The starting design was a nanobody set against a largely helical target, a DUF86 domain-containing protein from Methanomicrobiales.

Target sequence: MNSRDVAYLKHILEAISYIEDFSEKIGSADELKSHPLERAGIERMLTIIGEAAKNISPDMRKEFSNLPWREITGMRDKIMHHYFGVDYEAVYETVIHDIPELKKEIAGILKELEK

Starting nanobody: QVQLVESGGGLVQAGGSLRLSCAASGNISSIYSMGWYRQTPGSQRELVATIGYGFDGSAGNTNYVDSVKGRFTISGDNAKNTVYLQMSSLKPEDTAVYYCNLRPKSAPFDLGDRYWGQGTQVTVSS

Predicted starting complex, target first:
């Protein structure tokens, strides 16, 4: 119900935009290994997405309960726990499968809220 | 508890085609993704193609490593828990053992265990 929810949703879309930019030239997990700047940026943006999602109100999360809010908000802890043994294949798969779905769903929420 | 059965590998001349299939069976409640990886001796296993499932379980996006874009097509039959890799315009550098992979849906962003097939050899001669 509040403007803070809209701001956090927009922050998620912005972080996704950065992930898309960082991953534009990366076509495999092996390329992710050899591009440490882009990899660090992607991992940081995934953390930011989790933090922004954590601040979205419970009422908003109930209204759009088809999204896996618990898993999205927990992403920071999962990324941080995997730092010393990062599975670059799993990070890459998250970028190519989960991020497009999240983008679609967040954009849909913002469109609903415009009216 | 999940078994993956691959088929369709073999020997083919450069420029030829093969269709790989992978059927998943066992106790599968839901699927996060299925895909194909390949490996040559002395190298790490490389992603070839994947097909993902959305948060609502619908089959959705596909992804390919750049070296196979336009030549390989991944597709799925969700009713049969089966994925296919149509390989066209094959090159000698496509020679590898191809592995099917399934990641069950425990949750999005949850990097859980994968199931792997035993692999099928694809050999492309010039």

Residues are numbered sequentially along each chain, without an antibody numbering scheme. All structures and binding effects here were computed, and none was measured.

The binder sat against an acidic face of the target. From CDR3, F109 lay among target E71, I72, M75, T94, D98 and L102, L111 touched A90, and R103 and R114 formed salt bridges with E93. Binder Y32 hydrogen-bonded to target D98, T50 to H97 and framework Y37 to E93, while F55 covered P68, E101 and E105. This design was the first reference, the best so far, on which each trial was built and against which it was compared.

## Trial 1: CDR1 and CDR3

Y32K+A107Y was predicted to destabilize the complex. Binder Y32 had offered target D98 a ring and a hydrogen bond, while A107 had no steady partner. Lysine might seem suited to an aspartate, but no reliable pose emerged, and neither replacement could be singled out.

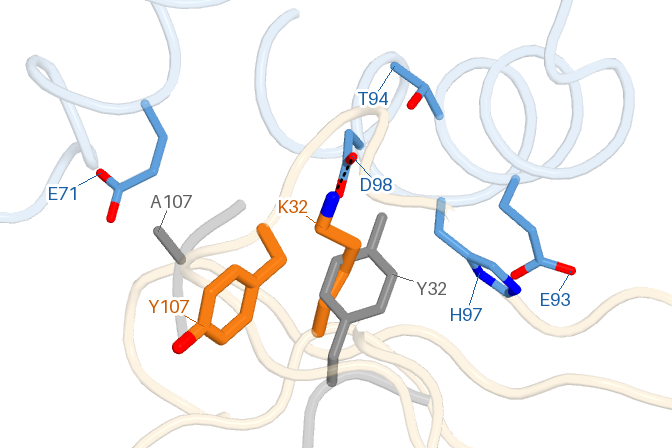
Y32K+A107Y near target E71, E93, H97 and D98, with old side chains gray, new ones orange and target residues blue. The close-ups each come from a single predicted structure, whose polar contacts are dashed; a bond that most other predictions lack is treated as absent in the text.

## Trial 2: Positions 33 and 107

S33Q+A107V was predicted to be very harmful. Binder S33 had only grazed target E93 and H97, and A107 made no lasting contact. Both grew larger, so crowding was possible, but the pose was too uncertain to tell.

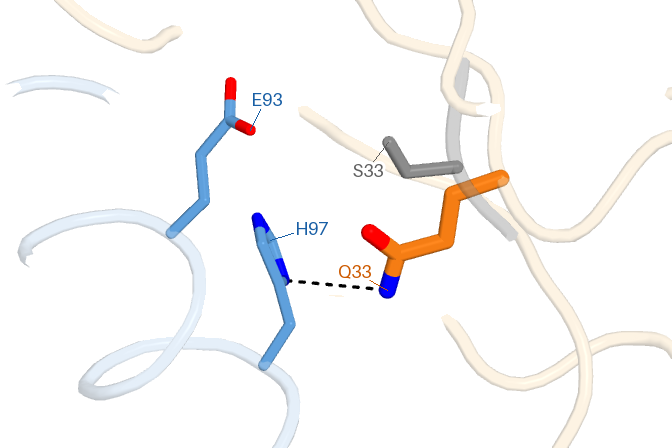
S33Q beside target E93 and H97.

## Trial 3: A CDR2 glycine

G54L was predicted to destabilize the complex greatly. Binder G54 had just brushed target E101, and the variant found no dependable placement. The loop may have needed glycine's small size or its backbone freedom.

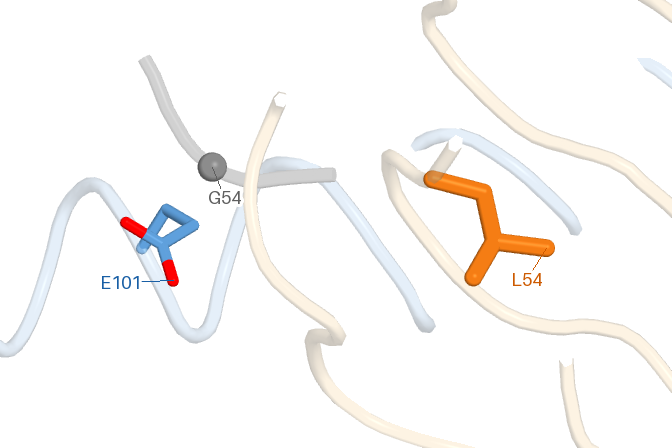
G54L near target E101, with the variant laid onto the earlier pose.

## Trial 4: Within CDR3

P108R+F109L was predicted to be harmful. Binder P108 had sat lightly by target P68, E71 and D98, while F109 nestled against I72, M75 and L102. Leucine might fill that patch less well, but with arginine added too and the pose unresolved, the cause stayed open.

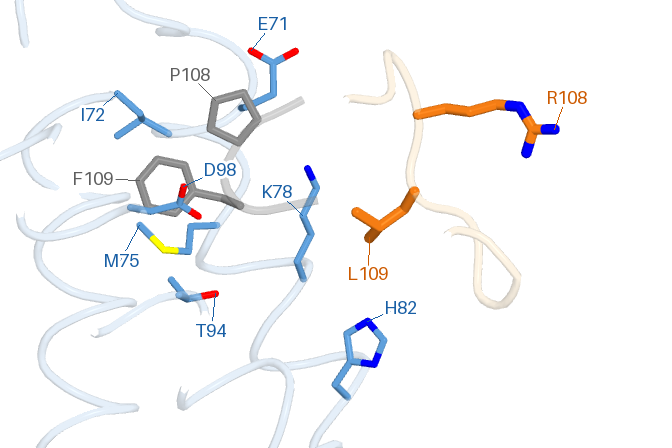
P108R+F109L laid onto the earlier pose, near target E71, I72, M75, T94 and D98.

## Trial 5: The CDR1 tyrosine

Y32N was predicted to destabilize the complex. The binder's tyrosine had leaned on target D98 and hydrogen-bonded to it, and asparagine gave no trustworthy pose. In this arrangement, the long aromatic side chain probably supplied something a short polar one could not.

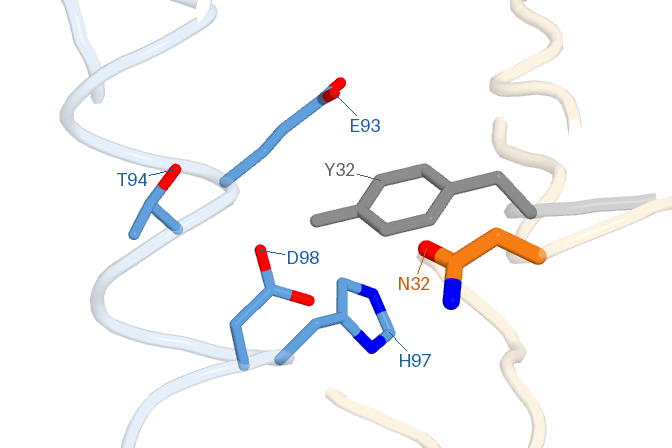
Y32N near target E93, T94, H97 and D98.

## Trial 6: The CDR2 phenylalanine

F55M was predicted to do considerable harm. Binder F55 had spread across target P68, E101 and E105, whereas the methionine variant could not be placed with confidence. Greasiness alone was apparently insufficient, and the flat ring may have mattered.

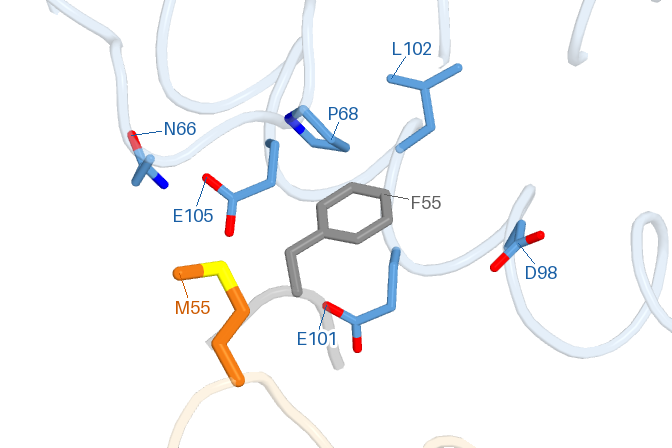
F55M laid onto the earlier pose, near target P68, E101, L102 and E105.

## Trial 7: Positions 33 and 55

S33A+F55Y was predicted to destabilize the complex strongly. The binder lost a hydroxyl near target E93 and H97 and gained one on the ring over P68. These changes looked conservative, yet the pose became uncertain, and the old contacts did not explain why.

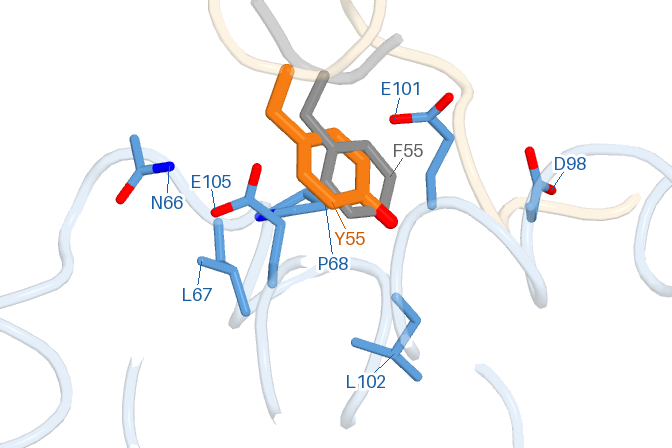
F55Y near target L67, P68, E101, L102 and E105.

## Trial 8: CDR2 and CDR3

The prediction for F55H+P108W was that it would be harmful. A smaller, more polar ring replaced binder F55 over target P68, and a bulky one replaced the lightly engaged proline. Without a credible pose, their effects could not be separated.

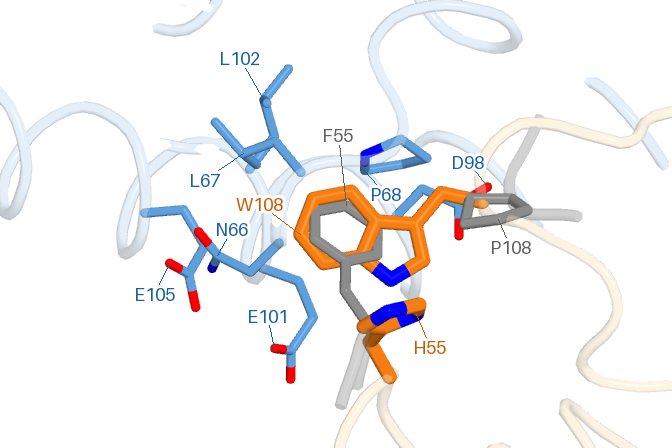
F55H+P108W near target P68, D98, E101, L102 and E105.

## Trial 9: Positions 32 and 52

Y32F+G52F was predicted to be severely destabilizing. The binder gave up the hydroxyl that had bonded to target D98 and added a ring where G52 had skimmed H97. Either could have upset the fit, and no convincing pose remained. The starting design was still the reference.

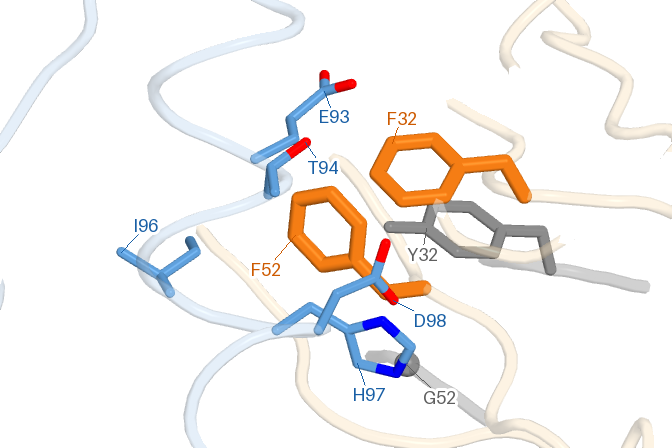
Y32F+G52F near target E93, I96, H97 and D98.

## Trial 10: Positions 105 and 106

K105V+S106L was predicted to stabilize the complex and became the reference. Neither original binder residue had a steady partner. Now V105 rested against target D98, and L106 lay against E71, M75 and D98, with a backbone hydrogen bond to D98. Acidic side chains also have carbon stems, which these nonpolar residues could plausibly cover.

The pose shifted as well. Binder F109 reached target L46, L111 reached F84, and R114 gained a salt bridge with D87. Binder Y32 let go of D98, and L47 of Y92, so the tyrosine's earlier role apparently depended on the pose.

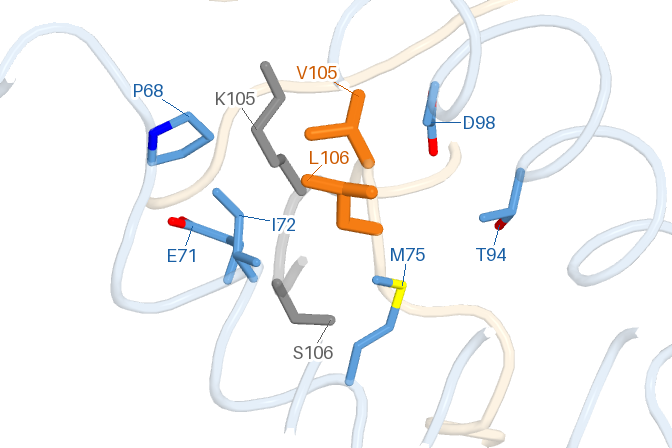
K105V+S106L near target E71, I72, M75 and D98, with the old binder laid onto the new pose.

## Trial 11: Position 106

L106S was predicted to be harmful. Binder S106 merely grazed target E71, losing leucine's contacts with M75 and D98. The pose moved: Y32 regained its bond to target D98, but N61 lost its bond to the I96 backbone, and binder E46 approached the like-charged target D30. Because V105 stayed, this trial isolated a contribution from leucine, probably its nonpolar bulk.

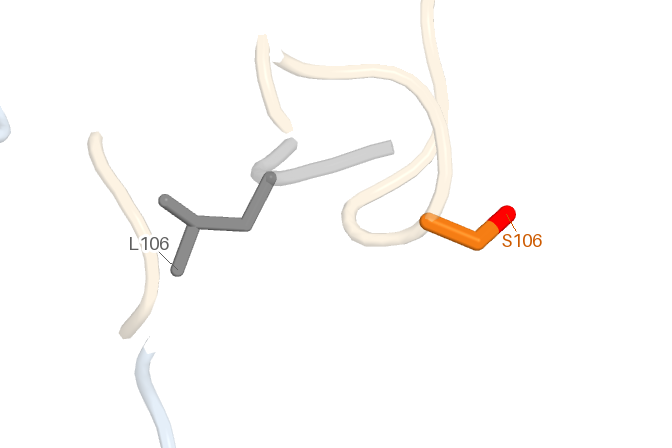
L106S with the old binder laid onto the new pose and no target residue near enough to be drawn.

## Trial 12: Charges in CDR3

D110Q+R114N was predicted to destabilize the complex sharply. Binder D110 had paired with target K78, and R114 with D87 and E93. Neutral amides cannot form those salt bridges, although the unreliable pose left it unclear which loss mattered.

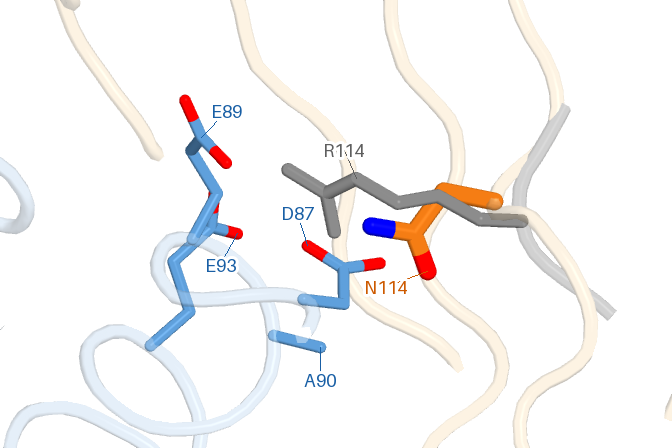
R114N laid onto the earlier pose, near target D87, E89, A90 and E93.

## Trial 13: Positions 110 and 111

D110G+L111V was predicted to be helpful and was carried forward. The binder surrendered D110's salt bridge to target K78 and L111's contacts with F84 and D87, and both new residues only brushed M80. These contacts did not explain the gain, though a smaller, more flexible segment may have settled more easily. The K78 bridge was evidently dispensable here, hinting that R114 had been the costlier loss in trial 12.

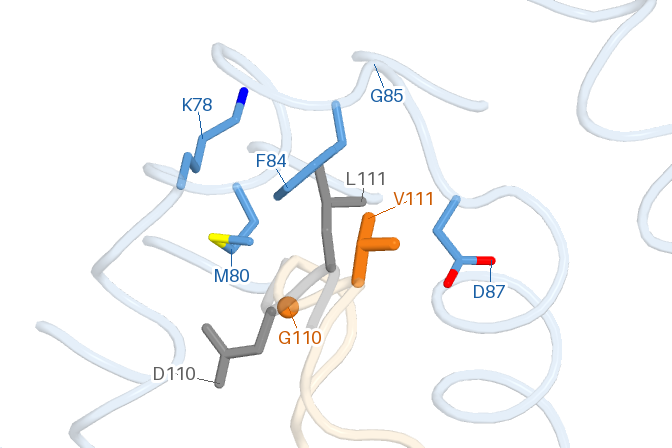
D110G+L111V near target K78, M80, F84, G85 and D87.

## Trial 14: Position 105

V105H was predicted to destabilize the complex markedly. Binder V105 had pressed against target D98, but histidine kept no steady contact. Binder F109 also traded target M75 and H81 for I79 and V91. Since the original lysine had likewise found no partner, a compact nonpolar residue seemed the better fit.

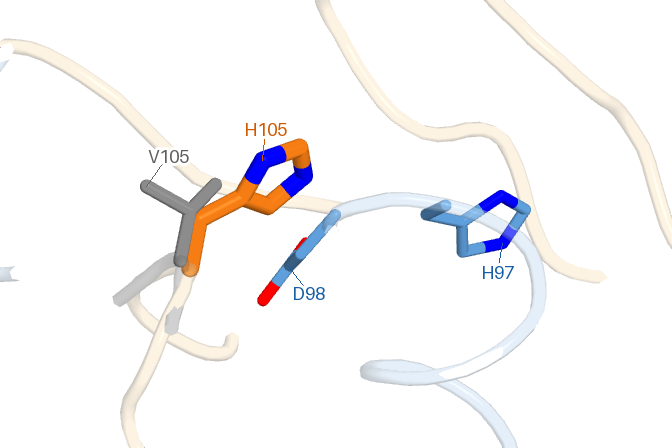
V105H beside target H97 and D98.

## Trial 15: The CDR3 arginines

R103K+R114K was predicted to be very harmful, despite preserving the charge. Binder K103 still touched target E93 but lost arginine's salt bridges to E93 and D98. K114 paired with D87 instead of E93, and binder N61 lost its bond to H97. Arginine's longer reach and broad hydrogen-bonding tip probably mattered at one or both positions.

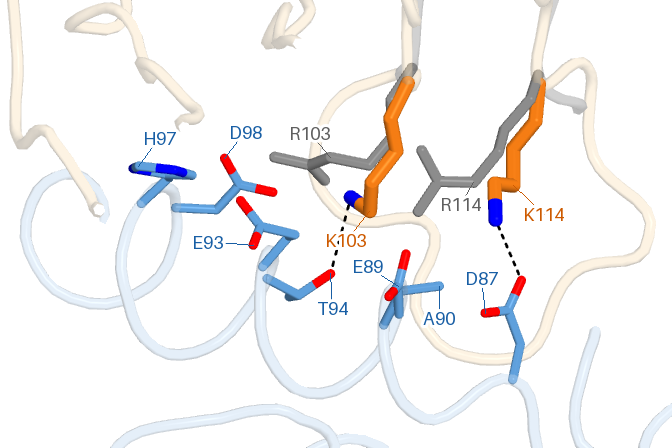
R103K+R114K near target D87, E93, H97 and D98.

## Trial 16: The CDR3 proline

P108A was predicted to stabilize the complex and became the reference. Binder P108 had by then settled against target L46, M75, V91 and T94, whereas alanine only skimmed A90, V91 and T94. Elsewhere, binder T50 gained contact with target E93, F55 with L67 and R103 with A90, while L106 lost E71 and I72, and F109 lost E43. Removing the proline ring may have let the loop seat its other residues better.

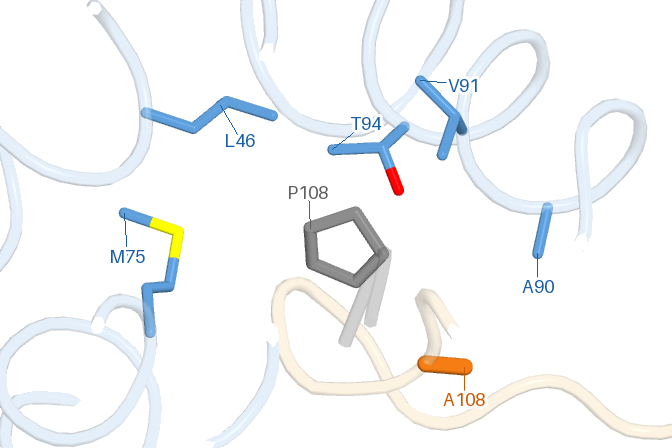
P108A near target L46, M75, A90, V91 and T94.

## Trial 17: Positions 106 and 110

L106S+G110D was predicted to be harmful. Serine again lost the binder's hold on target M75 and D98. Where G110 had lightly touched the target's H82 to D87 loop, aspartate contacted K78 and A90, with a backbone hydrogen bond to K78, but approached the like-charged D87. The pose shifted, restoring binder Y32 to D98 and breaking N61's bond to I96. L106S had been unfavorable alone, so aspartate's share was uncertain.

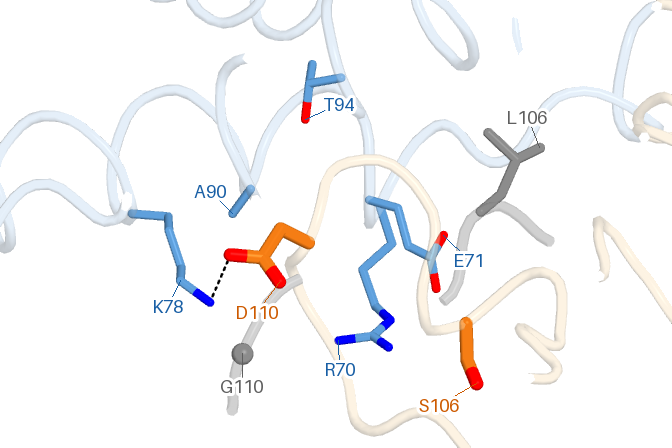
L106S+G110D near target R70, E71, K78, A90 and T94, with the old binder laid onto the new pose.

## Trial 18: Positions 29 and 103

S29L+R103I was predicted to destabilize the complex greatly. Binder S29 had no steady partner, but R103 had bridged target E93 and D98 and hydrogen-bonded to T94. Isoleucine can do neither, making it the likelier cause, although the replacements came together and no reliable pose emerged.

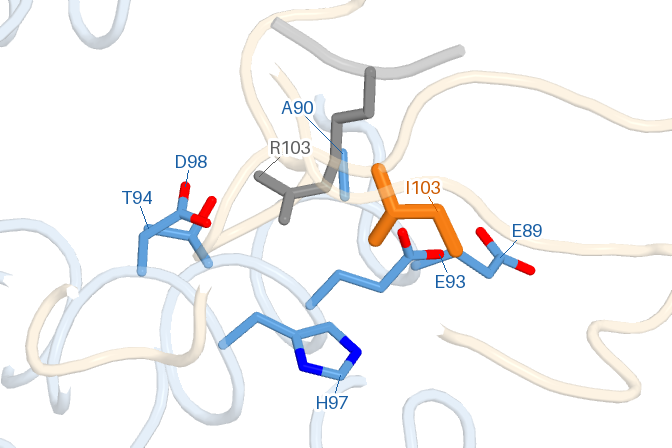
R103I laid onto the earlier pose, near target A90, E93, T94 and D98.

## The final design

The best design came from trial 16 and carried K105V+S106L+P108A+D110G+L111V, all in CDR3. It was predicted to form a far more stable complex than the start, with a confidently modelled interface.

Final nanobody: QVQLVESGGGLVQAGGSLRLSCAASGNISSIYSMGWYRQTPGSQRELVATIGYGFDGSAGNTNYVDSVKGRFTISGDNAKNTVYLQMSSLKPEDTAVYYCNLRPVLAAFGVGDRYWGQGTQVTVSS

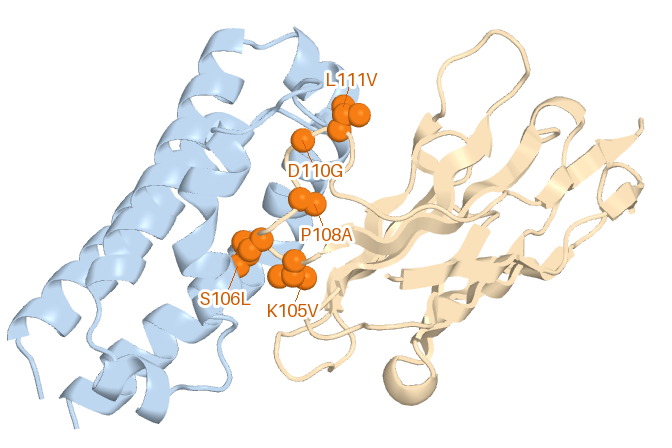
The whole final complex, with the target pale blue, the binder pale orange and side chains that differ from the start as orange spheres.

The predictions favored arginines at binder 103 and 114, facing target D87, E93 and D98, with a compact valine at 105 against D98 and leucine at 106 against M75 and D98. Binder F109 lay among target L46, M75, I79 and V91, and the small A108, G110 and V111 flanked it, with V111 touching F84. Backbone hydrogen bonds tied binder 109 and 111 to target D87 and G85. Outside CDR3, the models favored phenylalanine at binder 55 over target L67, P68 and L102, and retained polar Y37, T50 and N61 for hydrogen bonds to E93, H97 and the I96 backbone.

The predictions argued against exchanging both arginines for lysine, placing serine at 106 or histidine at 105, and, at least in the starting pose, enlarging G54 or replacing F55. Overall, they favored arginine for the acidic cluster, well-fitted nonpolar side chains around M75, and small residues beside F109.